The target was a transcriptional regulator of the BlaI/MecI/CopY family from Bacillota, a group of DNA-binding repressors, and the sequence used may cover only one domain.

Target sequence: MNLFESERKVMDVLWREGSITAGEVAKILSLDIGWNRNTTYTVINKCIKKGYISRGEDKFLCTPVITKDEVKNDELEELMKKYFDNSPVKLFTSVVNLADKQELKKMKKIIKNTANL

Its site spanned several helices and the neighbouring strands and loops, mixing charged side chains with aromatic and aliphatic ones. The binder was an antibody Fv, with VH and VL each numbered sequentially from its first residue.

Starting design: VH: EVQLLQSGAELVRPGALVKLSCKASGFDLTSYSIHWVKQRPEQGLEWFGWIYPKYGTAIYDPKFQGKASITADTSSNTAYLQLSSLTSEDTAVYYCAGYDLRHAGLQYWGQGTSVTVSS VL: DVLMTQTPLSLPVSLGDQASISCRSSQSLDFQGWESGLEWYLQKPGQSPKLLIYKASDRESGVPDRFSGSGSGTDFTLKISRVEAEDLGVYYCFQDYNLILTFGGGTKLEIK

A model of the two together, with the target as the first chain:
Amino acid sequence: MNLFESERKVMDVLWREGSITAGEVAKILSLDIGWNRNTTYTVINKCIKKGYISRGEDKFLCTPVITKDEVKNDELEELMKKYFDNSPVKLFTSVVNLADKQELKKMKKIIKNTANL
Amino acid sequence: EVQLLQSGAELVRPGALVKLSCKASGFDLTSYSIHWVKQRPEQGLEWFGWIYPKYGTAIYDPKFQGKASITADTSSNTAYLQLSSLTSEDTAVYYCAGYDLRHAGLQYWGQGTSVTVSS
Amino acid sequence: DVLMTQTPLSLPVSLGDQASISCRSSQSLDFQGWESGLEWYLQKPGQSPKLLIYKASDRESGVPDRFSGSGSGTDFTLKISRVEAEDLGVYYCFQDYNLILTFGGGTKLEIK
Repeated sequence: MNLFESERKVMDVLWREGSITAGEVAKILSLDIGWNRNTTYTVINKCIKKGYISRGEDKFLCTPVITKDEVKNDELEELMKKYFDNSPVKLFTSVVNLADKQELKKMKKIIKNTANL
Repeated sequence: EVQLLQSGAELVRPGALVKLSCKASGFDLTSYSIHWVKQRPEQGLEWFGWIYPKYGTAIYDPKFQGKASITADTSSNTAYLQLSSLTSEDTAVYYCAGYDLRHAGLQYWGQGTSVTVSS
Repeated sequence: DVLMTQTPLSLPVSLGDQASISCRSSQSLDFQGWESGLEWYLQKPGQSPKLLIYKASDRESGVPDRFSGSGSGTDFTLKISRVEAEDLGVYYCFQDYNLILTFGGGTKLEIK
């Protein structure tokens, strides 16, 4: 899936707030990032065309179809494909190189718990 | 029942400062935006600002920038309006009103607080 | 700011009459088929305003079906099919389309 930054702004509101009207999405984004209402409606329409947002029978309620976890996982897979040879180990190595000592201790604990080691 | 209960009438001198309260009961302020509306004697309604109590961000009509300060305290479920440098132009009834983020419109209105600026 | 112009300023009626109130905005209150940011309020004497209509045409819960809202873009209408005594007061249109929200000047519905 190809989620543009503008579409992400809209989806972030819907993931946080759940199903709300397009007008309320616009009010929130106007407050948060200064978008005028027409900009928000244009982006919502793009998200609907891509299948990211469902427009209900009342025609004003916006419901997120894709989840934040689905987008996260898709982008993680694409990142691994692009730069890490589809290898979680190679990605993990790069992440480890960015972590400080306290983060490394937490990462070690997460691996141990996930692997039942 | 859902209710917005506003603080009592104020009689103040020019140049004074006043702080009005708007307490919600029967619902959580974090699911609403709170709007403030001014009505001068025998005149129409004038919206001048709002706040999202969940985020603490307030927006003002430019004509009221520096005159009004809108805040909220989610722990007490109360919104506040502070008016400063009062003049006779500020003599009005001030309403708070709640806008449900899941619906549209100012569904709940306080009873209004009368502010009289008298020399 | 969005200018909201209501007509008439005063609307004298007999009970049982049909009433029609117009509201015009200085810019469009909808875009690309999404909801109109237009609402109607009634303020009865000595009372707080009350929401009647939102999204130009949707009645708020508890509002009688003799009230109907219509319009889009810049031109909106509130109709009352049979005016009752409880309907008397001042009607306001209100735009919530822009960041700065505005009321119309009001229309007083009163007995002839």

All structures and binding changes described here were predicted by computation, and none was observed in an experiment. Each mutant carried one change and was compared with the working design, the best one up to that point.

The first mutant, VL G33->S, added a side chain in CDR-L1 where the glycine backbone hydrogen-bonded to target R55. The predicted effect was negative, and no reliable pose emerged. Glycine allows backbone shapes that other residues resist, and this loop may have needed one.

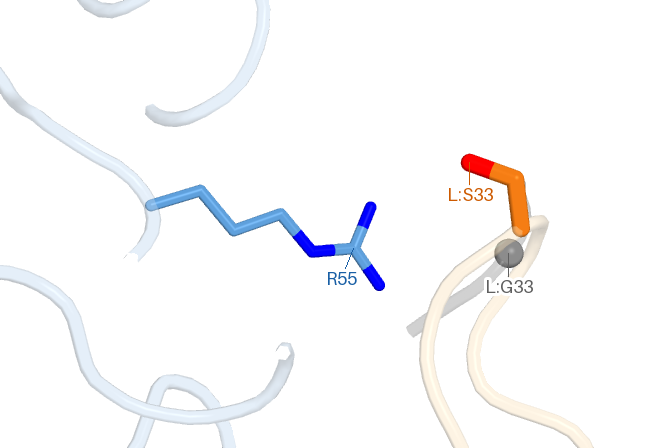
VL G33->S near target R55, with the old side chain gray, the new one orange and target residues blue, as in all the close-ups. The close-ups each come from a single predicted structure, whose polar contacts are dashed; a bond that most other predictions lack is treated as absent in the text.

VH Y99->F removed the hydroxyl from a CDR-H3 ring that lay against target E24. The modelled interface was about as good as before, so the change was not kept. Phenylalanine still rested on E24, with small contact shifts elsewhere, suggesting that the hydroxyl had contributed little.

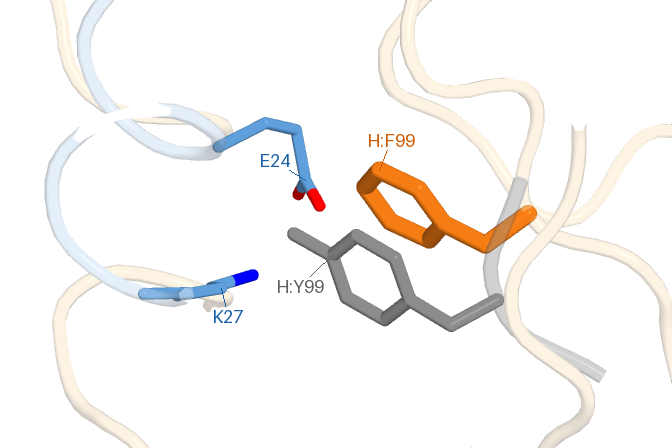
VH Y99->F with target E24 and K27.

VH R102->D reversed the charge of a CDR-H3 residue that hydrogen-bonded to the backbone of target E17. The predicted effect was strongly negative, and the complex could not be modelled with confidence. Aspartate cannot donate that hydrogen bond, and nearby target glutamates may have repelled it.

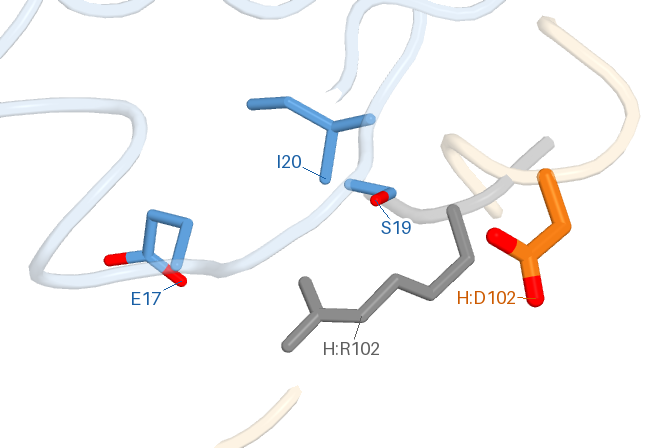
VH R102->D, laid onto the earlier design's pose, with target E17, S19 and I20.

In CDR-H2, VH Y52->R replaced a ring that packed against target I28. The predicted effect was neutral, and tyrosine stayed. Arginine formed a salt bridge with target E17, while VL W34 lost its packing against target N45. The new charge pair perhaps only made up for the lost packing.

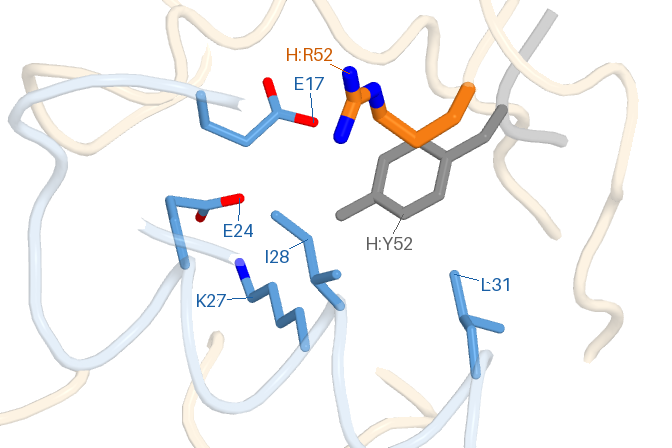
VH Y52->R with target E17, E24, K27, I28 and L31.

VH Y55->E altered another CDR-H2 tyrosine, which hydrogen-bonded to target R16 and E17. The modelled interface deteriorated, leaving no trustworthy pose. Although glutamate might pair with R16, it would also bring a negative charge close to E17 and give up the ring, either of which could explain the loss.

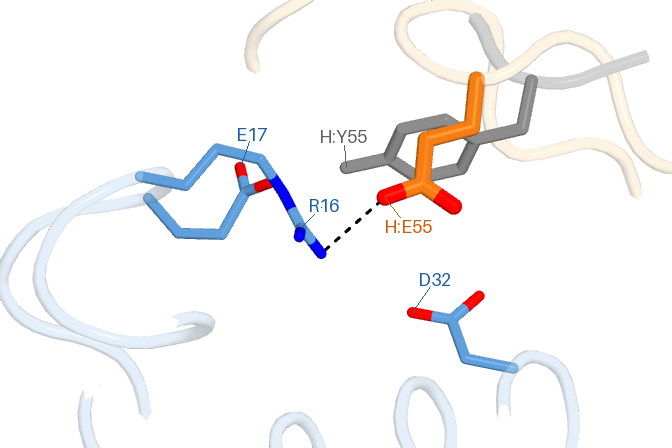
VH Y55->E with target R16, E17 and D32.

VL W34->Q exchanged a CDR-L1 tryptophan that nestled among target A22, Y41, I44, N45, I48, R55, F60 and C62 and hydrogen-bonded to N45. The predicted effect was negative, and the mutant's placement was uncertain. Glutamine can form hydrogen bonds, but it probably could not fill this largely hydrophobic pocket as the broad indole ring had.

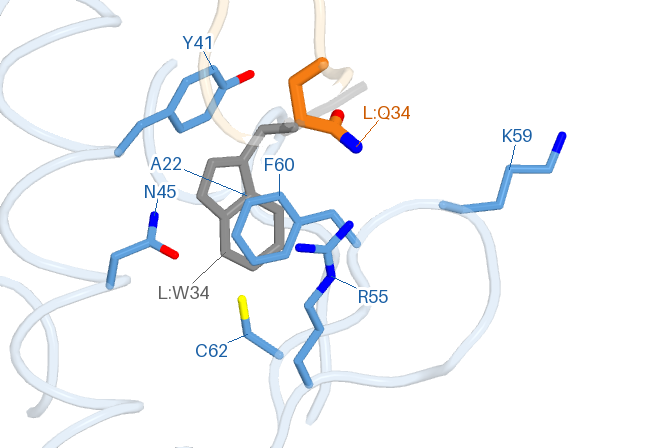
VL W34->Q with target A22, Y41, N45, R55, K59, F60 and C62.

VH R102->Y put an aromatic ring in place of the arginine that reached the backbone of target E17. The modelled interface deteriorated, with no dependable pose to inspect. As aspartate had also fared poorly, arginine's positive charge or flexible reach seemed to matter.

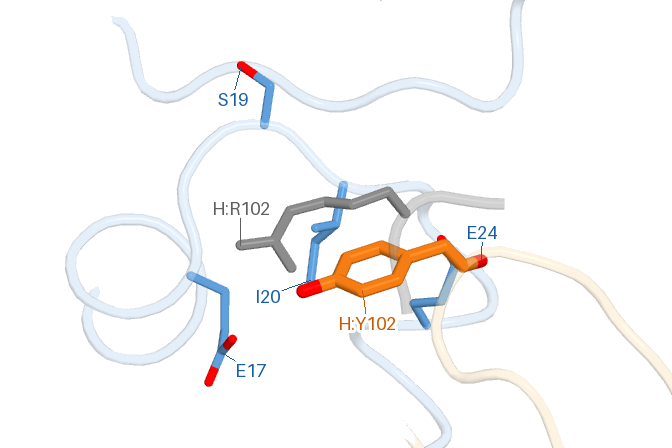
VH R102->Y with target E17, S19, I20 and E24.

VH Y99->H placed a smaller, polar ring where tyrosine leaned on target E24. The predicted effect was positive, and this mutant became the working design. Histidine hydrogen-bonded to E24, and VL L99 gained contact with target K27, although VL W34 lost its packing on target N45. Tyrosine and phenylalanine had merely covered the glutamate, so giving it a polar partner was the likely benefit. Some other contacts also differed in the new model.

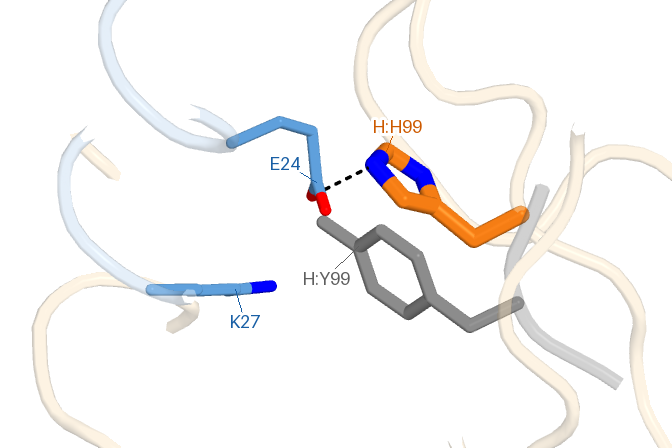
VH Y99->H with target E24 and K27.

VL Q32->E turned a CDR-L1 amide, now hydrogen-bonded to target T42 and N45, into an acid. The modelled interface neither improved nor deteriorated appreciably, and glutamine was retained. Glutamate made no consistent target contact, which suggested that those hydrogen bonds were worth little, perhaps because water could replace them.

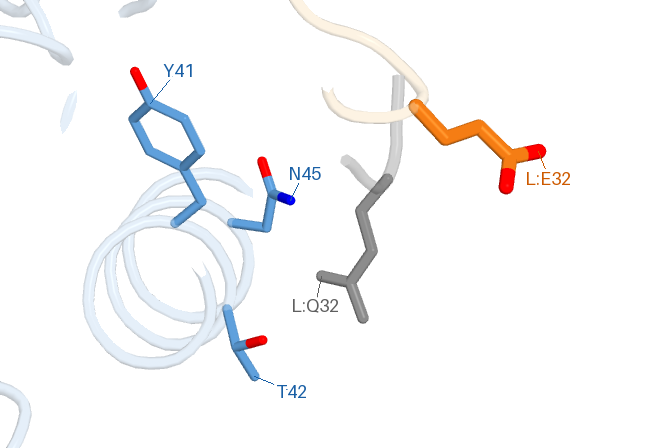
VL Q32->E with target Y41, T42 and N45.

VH R102->P changed an arginine that, in the working design, only grazed target S19, T21 and L61. The predicted effect was negative. Proline brushed the same residues plus I20, so the contacts did not explain the result. All three replacements removed a long, positive side chain, and proline may also have constrained the loop.

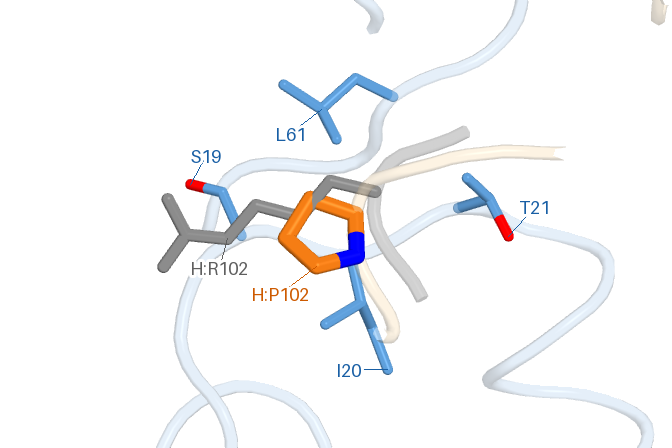
VH R102->P with target S19, I20, T21 and L61.

In CDR-L3, VL D96->I substituted a branched hydrocarbon for an aspartate that formed a salt bridge with target K27. The modelled interface deteriorated sharply, and no convincing pose was found. Isoleucine offers lysine neither a countercharge nor a hydrogen bond, which probably accounted for the loss.

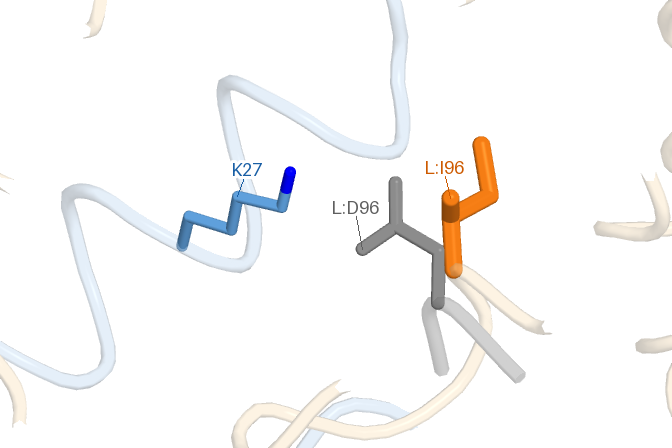
VL D96->I with target K27.

VH Y55->F took the hydroxyl from the tyrosine that both packed against and hydrogen-bonded to target R16 and E17. The predicted effect was negative. Phenylalanine lay against R16 and I28 without those bonds, while VL Q32 gained a backbone hydrogen bond to target N45. Together with the glutamate mutant, this suggested that the position needed an uncharged, hydrogen-bonding ring.

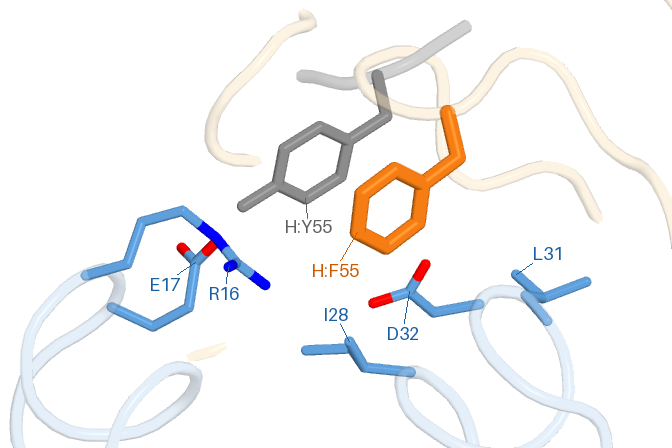
VH Y55->F with target R16, E17, I28, L31 and D32.

VL D58->S removed a negative charge from CDR-L2, where the aspartate lightly touched the target's own D58. The modelled interface improved, and the change joined VH H99 in the working design. Serine had no persistent contact with the target, so the gain plausibly came from relieving repulsion between the two acids.

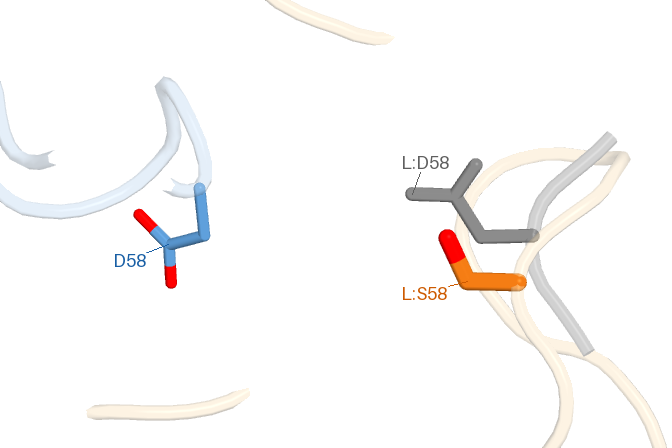
VL D58->S with target D58.

VL D96->L put leucine in place of the aspartate paired with target K27. The predicted effect was again strongly negative. Leucine made no stable target contact, VH Y55 lost its packing on target E17, and VH L101 lost both its packing on target I20 and its backbone hydrogen bond to T21. With two differently shaped hydrocarbons faring so poorly, the salt bridge appeared to help hold the wider interface in place.

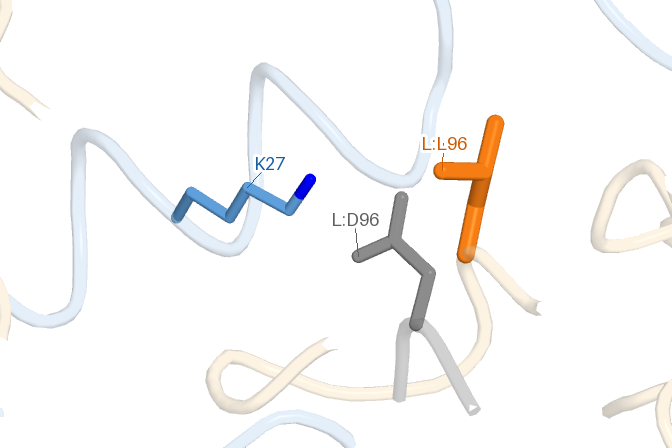
VL D96->L with target K27.

VL K55->Y introduced a ring in CDR-L2, where lysine rested against target F60. The modelled interface improved, and the mutant became the working design. Tyrosine packed against target K59 and F60 and hydrogen-bonded to the K59 backbone. Elsewhere, VH R102, VH H103 and VL W34 gained packing on target L61, K59 and N45 respectively, while some contacts with target R16, R37 and K59 were lost. The ring probably suited F60 better and avoided placing a positive charge beside K59.

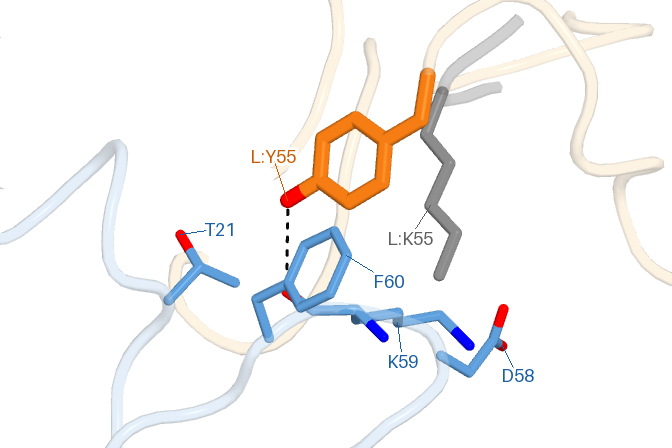
VL K55->Y with target T21, D58, K59 and F60.

VL E35->D shortened a CDR-L1 acid that formed a salt bridge with target R37, hydrogen-bonded to Y41 and packed against Y41 and F60. The predicted effect was roughly neutral, and glutamate stayed. Aspartate only skimmed F60, and VL D96 came close to the like-charged target E24. The contacts did not explain why these losses cost so little.

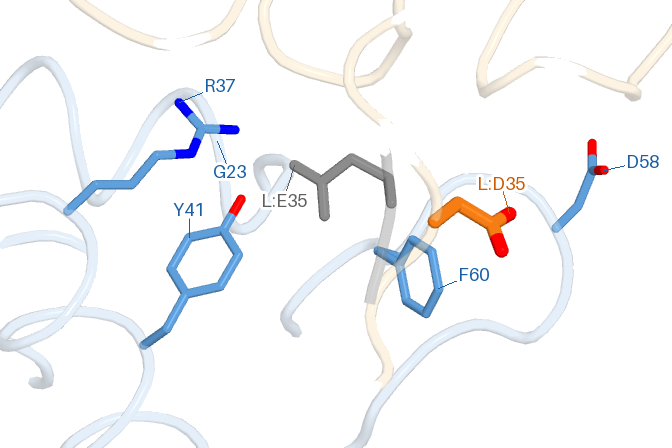
VL E35->D with target G23, R37, Y41, D58 and F60.

The best design overall carried VH Y99->H, VL D58->S and VL K55->Y. Its modelled interface was much improved over the start, though predicted with only moderate confidence.

Final design: VH: EVQLLQSGAELVRPGALVKLSCKASGFDLTSYSIHWVKQRPEQGLEWFGWIYPKYGTAIYDPKFQGKASITADTSSNTAYLQLSSLTSEDTAVYYCAGHDLRHAGLQYWGQGTSVTVSS VL: DVLMTQTPLSLPVSLGDQASISCRSSQSLDFQGWESGLEWYLQKPGQSPKLLIYYASSRESGVPDRFSGSGSGTDFTLKISRVEAEDLGVYYCFQDYNLILTFGGGTKLEIK

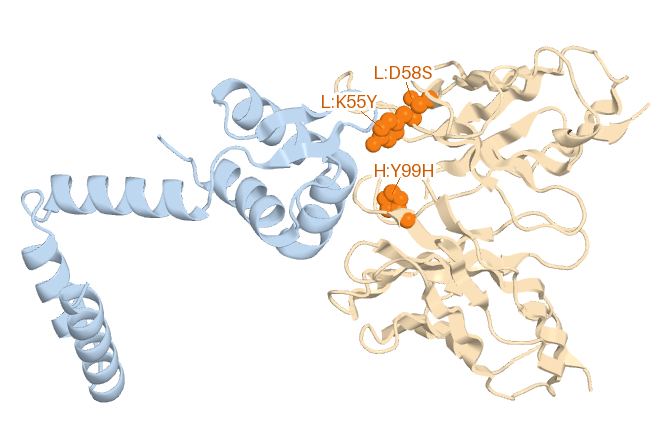
The final complex, with the target pale blue, the binder pale orange and the side chains that differ from the start as orange spheres.

Against this target, the predictions favored an acid at VL 96 to pair with target K27, and a large aromatic side chain at VL 34 to fill the pocket around target Y41, I44, I48 and F60, with glycine beside it at VL 33. They favored polar rings at three positions: histidine at VH 99 for target E24, tyrosine at VH 55 for target R16 and E17, and tyrosine at VL 55 for target K59 and F60. Arginine was preferred at VH 102, and a small neutral residue at VL 58, facing target D58. VH 52, VL 32 and VL 35 each tolerated the one alternative tried.

The models argued against hydrocarbons at VL 96, acids at VH 55, VH 102 or VL 58, and removing the VH Y55 hydroxyl, the VL W34 ring or the VH R102 side chain's length and charge. Overall, they favored a binder that filled the hydrophobic pocket, gave the surrounding charges suitable polar partners and kept like charges apart.